# Refining a minibinder against a 2'-5' RNA ligase family protein

The target was a 2'-5' RNA ligase family protein from Pseudomonadota, possibly a single domain of it.

Target sequence: MRAEYSIWLLPAAAQESTLATTVNRLAGELGGTVFAPHLTIQGDLALPLEELTAFTAALAGRVGVQRWPVTAVENSAPFFRCLYLRFSVTPGFELLQSAVRAVSKTNEGLSPFPHLSLAYGDAGPHHIQARAELAGEWIGREIVFDRLAISRSSKNLAIADWQNLALYPLQH

Starting binder, 80 residues: MKLSEMTPEQKRAKLEEIVEGDESPAEAAVDLALVAFALVEQRHANGELDDEEYEEALDELADEAHELAERAREERRRRQ

The predicted pose of the binder on its target:
């Protein structure tokens, strides 16, 4: 079974648009690639799509909309966590991650903490400069995550080929 | 009744109902995870699990859910 899918939380439409604009701008300024804004629950899932579809639909039908304030804007060394918005580990994040982990039966691909990337790559001086500007813009703002997504977005795929396959509204 | 309104005993009884019920495999997996998570979180908040035990329980949530459901079933039989 190939590790091909991720379970993501997606920001609500208005914020998704703003974040996508930011990702696109930073890709141009920092020399990276464009990707859809998301928060990973677990990536690199090697489950059949049919099983993942049934599970994710059931999960979304039982979990409420997640509203999390940005607590920090950070850089780090990993390529996929180069520049990102950070959130606290909330009960909602723990629940979602524990539920997906219970089905995947592996720690592979678990996000180490709730974060929403704005740029990928190797962090350098320009990424550090961008961090300060973004901190002023985002820290303290609430991001509303209102959908789960199944994404074809494993590390084995070019980022340009990543795509959301299915979206499931969370409960109000 | 919401999970937040259930006692630990009611949560364990709910796990048994799910295991013995007729839900689809996907629905059962989700419901087991949700109830087991609530129970583990409650035990942690009550001091019954330290931080390390809490993390371990979350890592093994599927197995924990089934173990707790079986314990509840056994306790119910002993009362009868």
């Amino acid at each position: 079974m190939r590790a091909e899918y991720s379970i993501w939380l997606l920001p609500a439409a208005a914020q998704e648009s703003t974040l996508a604009t930011t990702v696109n701008r930073l890709a141009g300024e920092l020399g990276g690639t464009v990707f859809a804004p998301h928060l990973t629950i677990q990536g690199d899932l090697a489950l059949p799509l049919e099983e993942l579809t049934a599970f994710t639909a059931a999960l979304a039908g039982r979990v409420g909309v997640q509203r999390w304030p940005v607590t920090a804007v950070e850089n780090s060394a990993p390529f996929f966590r180069c520049l990102y918005l950070r959130f606290s580990v909330t009960p909602g994040f723990e629940l979602l991650q524990s539920a997906v982990r219970a089905v995947s039966k592996t720690n592979e691909g678990l996000s180490p903490f709730p974060h929403l990337s704005l740029a990928y790559g190797d962090a350098g001086p320009h990424h550090i400069q961008a961090r300060a500007e973004l901190a002023g813009e985002w820290i303290g703002r609430e991001i509303v995550f209102d959908r789960l997504a199944i994404s074809r977005s494993s590390k084995n795929l070019a980022i340009a080929d990543w795509q959301n396959l299915a979206l499931y509204p969370l409960q109000h | 009744m919401k999970l937040s309104e259930m006692t630990p005993e009611q949560k364990r009884a709910k796990l048994e109902e799910i295991v013995e019920g007729d839900e689809s495999p996907a629905e059962a997996a989700v419901d087991l995870a949700l109830v087991a998570f609530a129970l583990v979180e409650q035990r942690h908040a009550n001091g019954e699990l330290d931080d390390e035990e809490y993390e371990e329980a979350l890592d093994e949530l599927a197995d924990e859910a089934h173990e707790l459901a079986e314990r509840a079933r056994e306790e119910r039989r002993r009362r009868q």

The site lay mainly on two helical stretches of the target, A54 to R62 and P91 to A102, with K105 in a loop. The binder faced it with helices 2 and 3. All structures and binding effects were predicted in silico, not measured. Each step was compared with the template, the best design up to that point, which stayed in place unless a variant surpassed it.

## 1. A62V

What A62V did to predicted binding was leave it about the same. Like alanine, the valine in binder helix 3 rested against target A102, so its extra bulk found no new partner. The starting design remained the template.

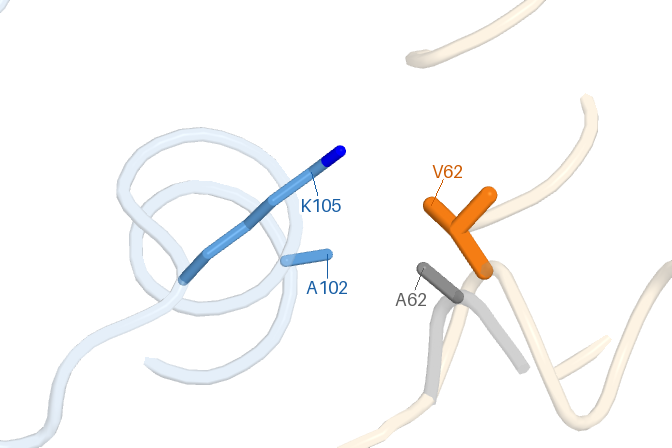
A62V near target A102 and K105, with the old side chain gray, the new one orange and target residues blue. These views use one predicted model apiece and draw its polar contacts as dashes; the text follows the consensus of the predictions, so the two can differ.

## 2. F37M and L58K

What F37M and L58K did, basically, was reduce predicted binding sharply. In binder helix 2, F37 had lain against target E94 and L95, whereas methionine met L95 and S98. Binder position 58 only grazed the target with either side chain. Losing the flat ring may have hurt, but the substitutions were not tested separately.

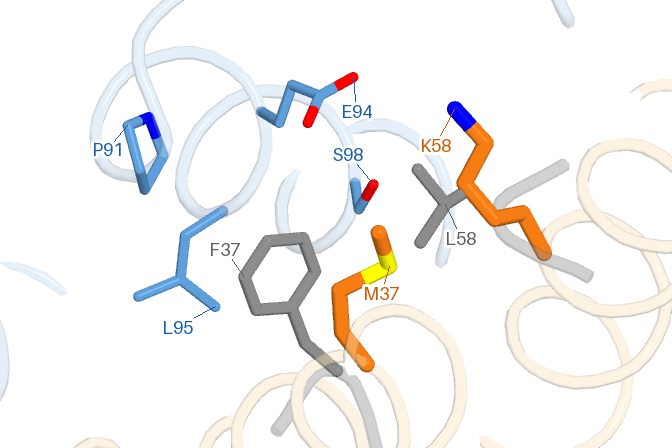
F37M and L58K with target P91, E94, L95 and S98.

## 3. A62P

The A62P variant of the binder lost much of its predicted affinity. Proline kept the contact with target A102 and added R101. However, it cannot donate a backbone hydrogen bond and probably strained helix 3.

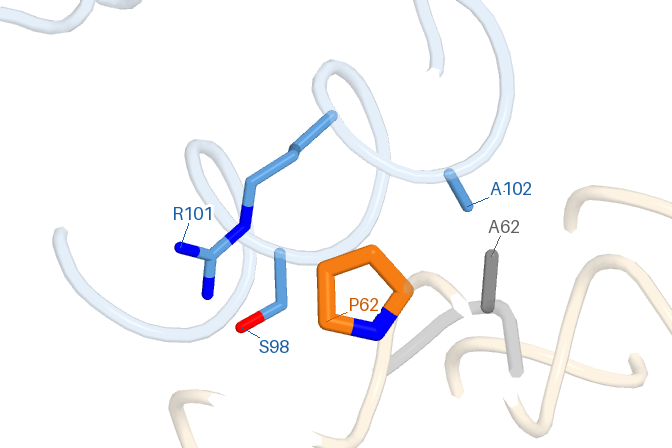
A62P with target S98, R101 and A102, the old binder overlaid on the new pose.

## 4. L61F

My read on L61F was a probable large loss in affinity. Leucine in binder helix 3 had nestled against target S98, while phenylalanine made no lasting contact. A rigid ring may have fitted this space less well than an aliphatic chain.

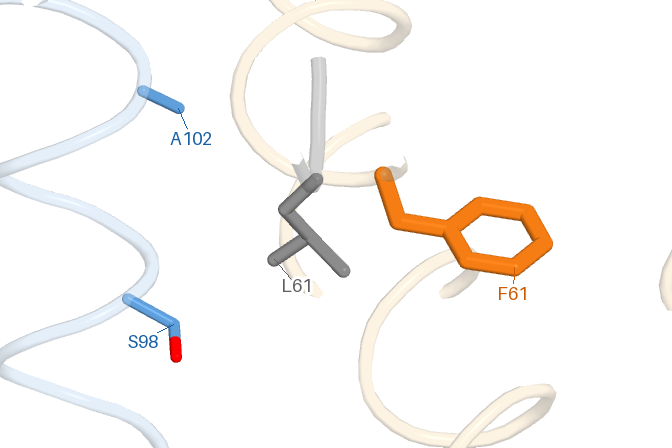
L61F near target S98 and A102.

## 5. E55K and E56A

Engineered into the template, E55K and E56A tightened predicted binding. Neither position in binder helix 3 touched the target consistently, before or after, so contacts did not explain the gain. Making the acidic binder less negative may have helped. This variant became the template.

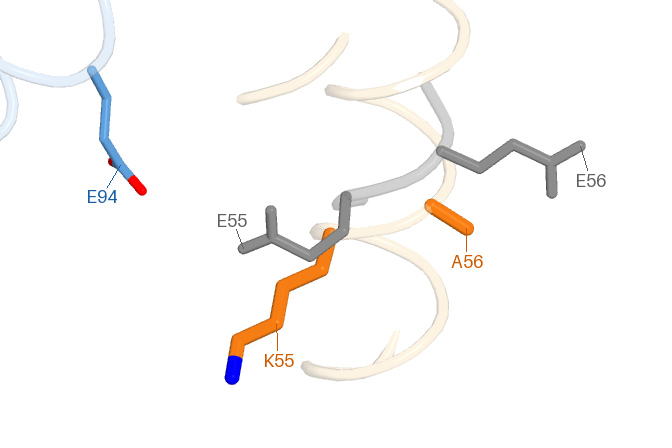
E55K and E56A with target E94.

## 6. A62V on the new template

It seemed that A62V left predicted affinity lower this time. The binder's alanine now touched target R101 and A102, but valine touched only A102. A substitution that had been neutral thus carried a cost in a different background.

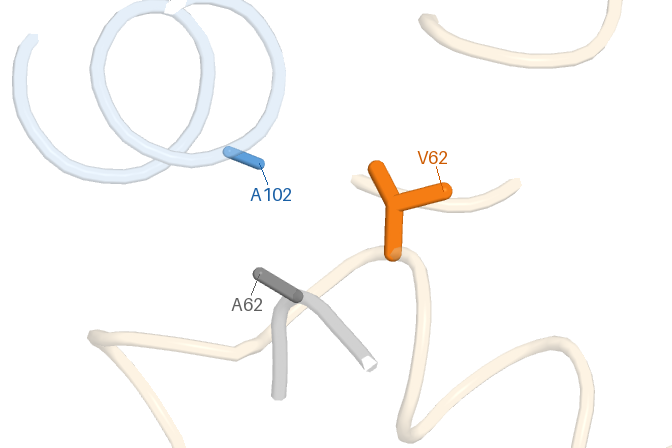
A62V beside target A102, the old binder overlaid on the new pose.

## 7. A26I and F37Y

What A26I and F37Y did to predicted binding was weaken it greatly. In binder helix 2, I26 extended the alanine's contact with target A54 to F55. Binder Y37 kept the ring against target E94 and L95 and added a hydrogen bond to E94. These richer contacts did not account for the decline.

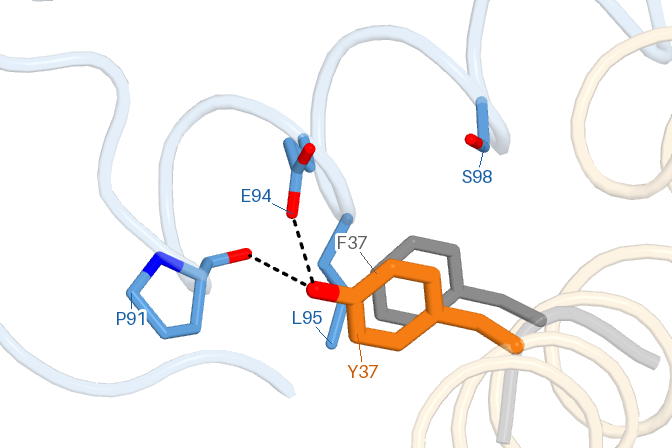
F37Y with target P91, E94, L95 and S98.

## 8. Y54M and A62K

What Y54M and A62K did, basically, was cut predicted binding severely. In helix 3, binder Y54 had leaned on target E94 and hydrogen-bonded to it, while binder A62 met target R101 and A102. The variant could not be placed reliably, so its contacts were unknown.

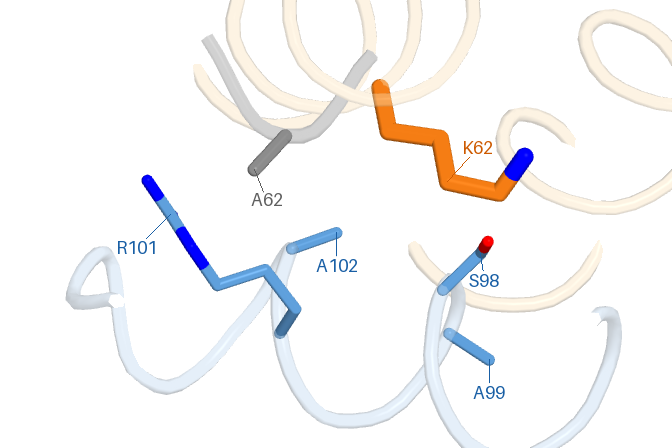
A62K with target S98, A99, R101 and A102, the variant overlaid on the earlier pose.

## 9. H44A and H66F

The H44A/H66F variant suffered a large drop in predicted affinity. Binder position 44 had no persistent target contact in either form. Binder F66 kept the histidine's contact with target K105 and added V103, while binder D59 and D63 gained salt bridges to target R101. The contacts left the loss unexplained.

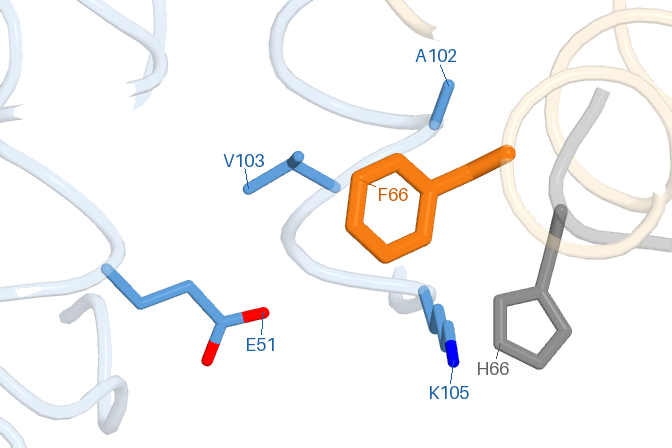
H66F with target E51, A102, V103 and K105.

## 10. F37L and H66Q

I read F37L with H66Q as a probable steep fall in affinity. Binder Q66 still touched target K105, but L37, like methionine earlier, traded target E94 for S98. Binder A33 lost target A99, and binder E41 sat near the like-charged target E94. The smaller residue at 37 may have let helix 2 settle less favorably.

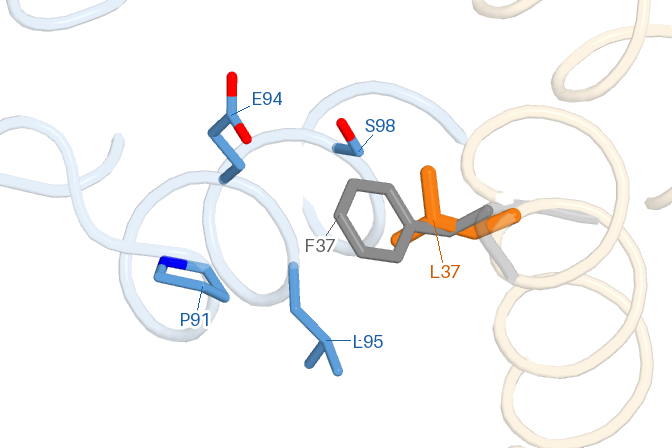
F37L with target P91, E94, L95 and S98.

## 11. F37I and Y54H

Built into the template, F37I and Y54H greatly loosened predicted binding. Binder I37 left target E94 and lay against L95, S98 and A99, while binder A33 lost A99. Binder H54 kept neither the tyrosine's packing nor its hydrogen bond. Both positions had let go of target E94, and either could have been responsible.

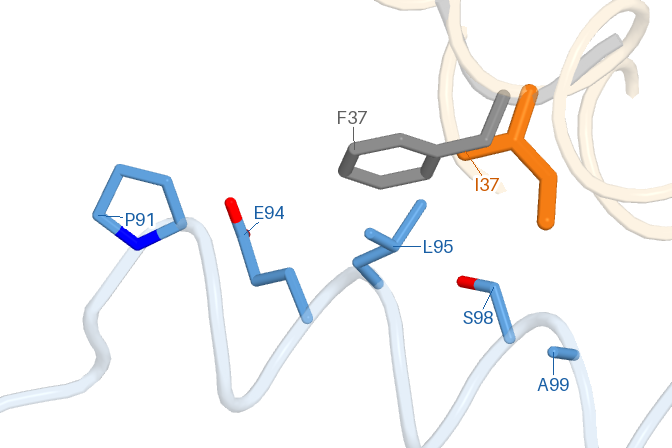
F37I with target P91, E94, L95, S98 and A99.

## 12. E23D and A33V

It appeared that E23D and A33V left predicted affinity far lower. Binder E23, in a loop, had formed a salt bridge with target R62, which the shorter aspartate probably could not reach. Binder V33 still touched target A99, though its branch may have crowded the spot. A new salt bridge from binder D63 to target R101 did not compensate.

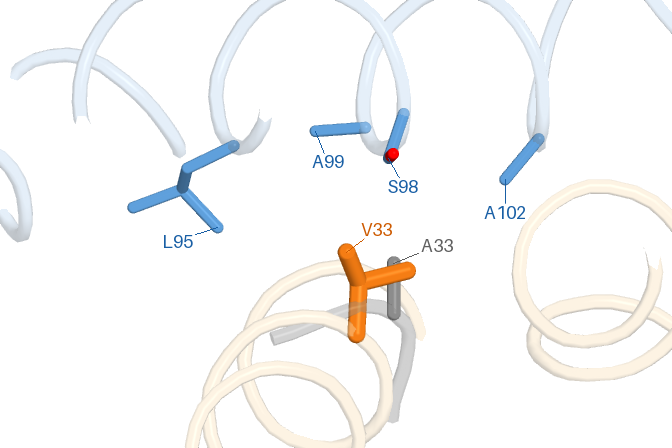
A33V with target L95, S98, A99 and A102.

## 13. F37W and Y54N

What F37W and Y54N did to predicted binding was weaken it drastically. Binder F37 and Y54 had both met target E94, and one was enlarged while the other shrank. No trustworthy pose emerged to show what replaced those contacts.

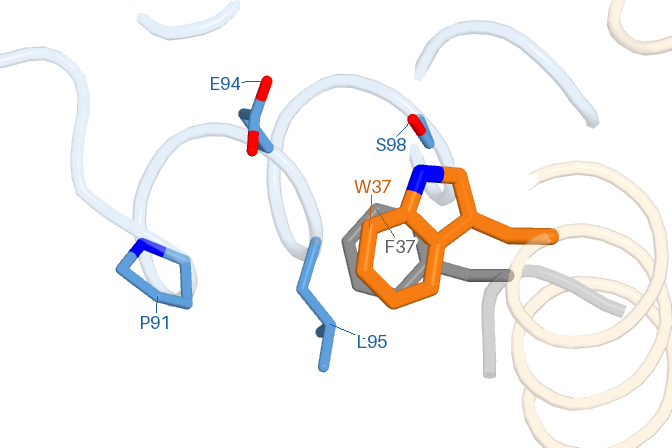
F37W with target P91, E94, L95 and S98.

## 14. E27Y

What E27Y did, in essence, was reduce predicted binding steeply. Glutamate in binder helix 2 had lain along target R62, whereas tyrosine met target A58 instead. Binder F37 picked up target P91, but removing a negative charge beside the arginine probably mattered more.

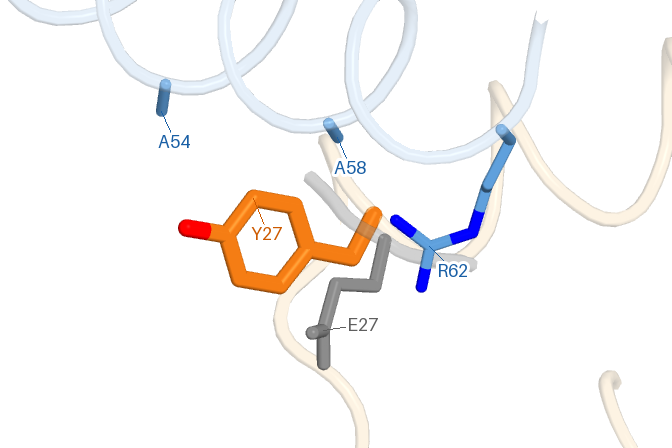
E27Y with target A54, A58 and R62.

## 15. E27R and D31G

The E27R/D31G variant lost a great deal of predicted affinity, and its pose was uncertain. Binder E27 and D31 had both pressed against target R62, with D31 forming a salt bridge. Arginine would be expected to repel that residue, while glycine removed the bridging carboxylate and tends to destabilize helices.

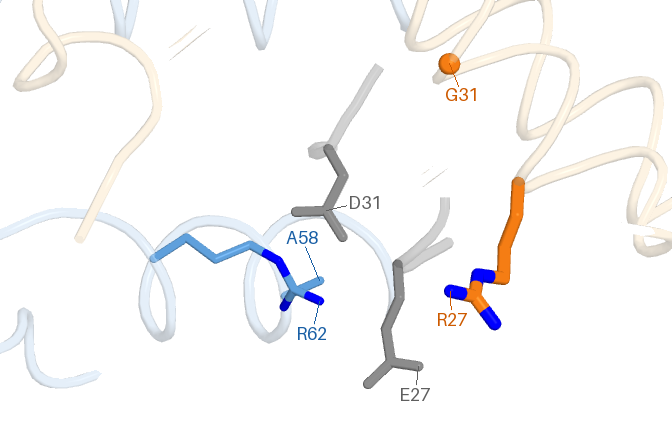
E27R and D31G with target A58 and R62, the variant overlaid on the earlier pose.

## 16. A62K

My read on A62K alone was a probable gain in affinity. Where alanine had touched target R101 and A102, lysine stretched along Q97, S98, R101 and L110 and formed a salt bridge with E94. Its long chain and charged tip appeared to suit this surface. Binder A26 also gained target F55, binder F37 gained target P91, and binder D63 paired with target R101. This variant became the template.

The variant in step 8 differed only by Y54M, which implicated that substitution in the earlier loss. Yet binder Y54 gave up its hydrogen bond to target E94 here, so that bond alone was unlikely to explain the tyrosine's value.

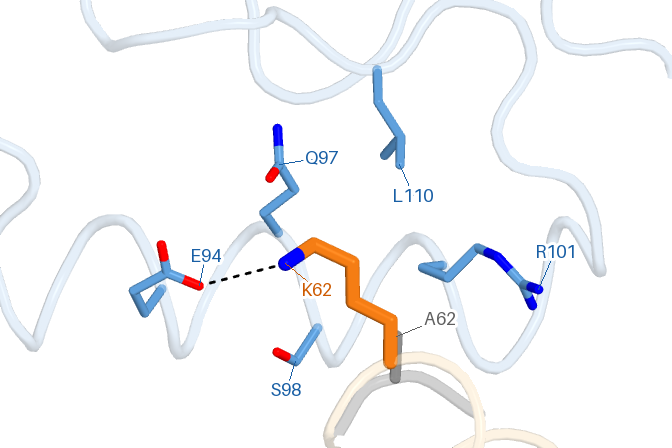
A62K with target E94, Q97, S98, R101 and L110, the old binder overlaid on the new pose.

## 17. L61M and K62V

Engineered into the template, L61M and K62V tightened predicted binding. Binder M61 kept the leucine's contact with target S98. Binder V62 gave up the lysine's salt bridge and sat against target S98, R101 and A102. Binder D59 replaced D63 as the partner of target R101, while binder A26 lost target F55 and binder L58 lost target E94. Both substitutions were kept.

This variant differed from the unfavorable one in step 6 only by L61M. The flexible methionine may therefore have allowed valine to settle against the target helix.

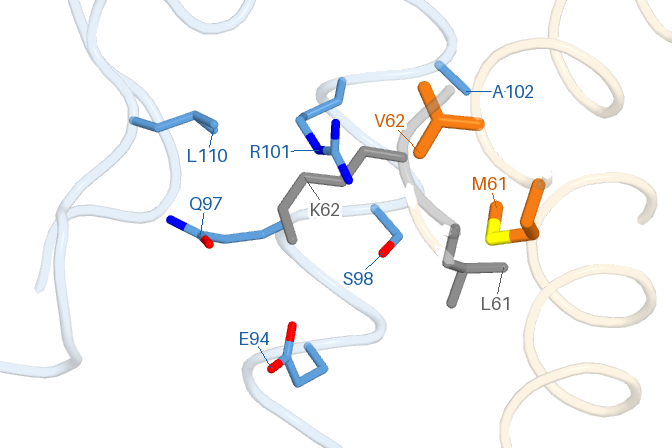
L61M and K62V with target E94, Q97, S98, R101, A102 and L110.

## What this target wants from a binder

The best design carried E55K, E56A, L61M and A62V. It had a confidently modelled interface and was predicted to bind far better than the start.

Final sequence: MKLSEMTPEQKRAKLEEIVEGDESPAEAAVDLALVAFALVEQRHANGELDDEEYKAALDEMVDEAHELAERAREERRRRQ

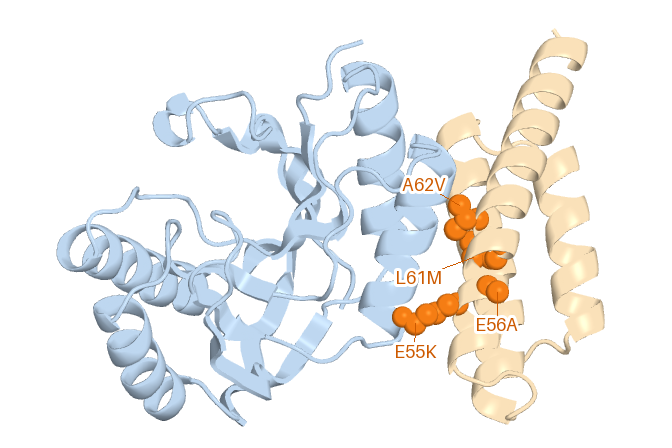
The final complex, with the target pale blue, the binder pale orange and side chains that differ from the start as orange spheres.

The predictions favored acidic binder residues at 23, 27 and 31 around target R62. Binder V30 and L34, never varied, supplied hydrophobic packing against target F55, A58, L59 and L95, flanked by small alanines at 26 and 33. Phenylalanine appeared preferable at binder position 37, against target P91, E94 and L95, although every alternative was tested alongside another substitution.

On binder helix 3, the predictions favored Y54 and the less acidic K55/A56 pair, though none of these held a steady contact in the final model. Position 62 depended on its neighbor: lysine did well with L61, and valine with M61 did better. Binder D59 paired with target R101, and binder H66 lay against target K105 while hydrogen-bonding to the backbone of target A102.

The predictions argued against proline at binder position 62, phenylalanine at 61, replacing the rings at 37 or 54, and removing or shortening the acids that face target R62. Extra contacts alone were no reliable sign of better predicted binding.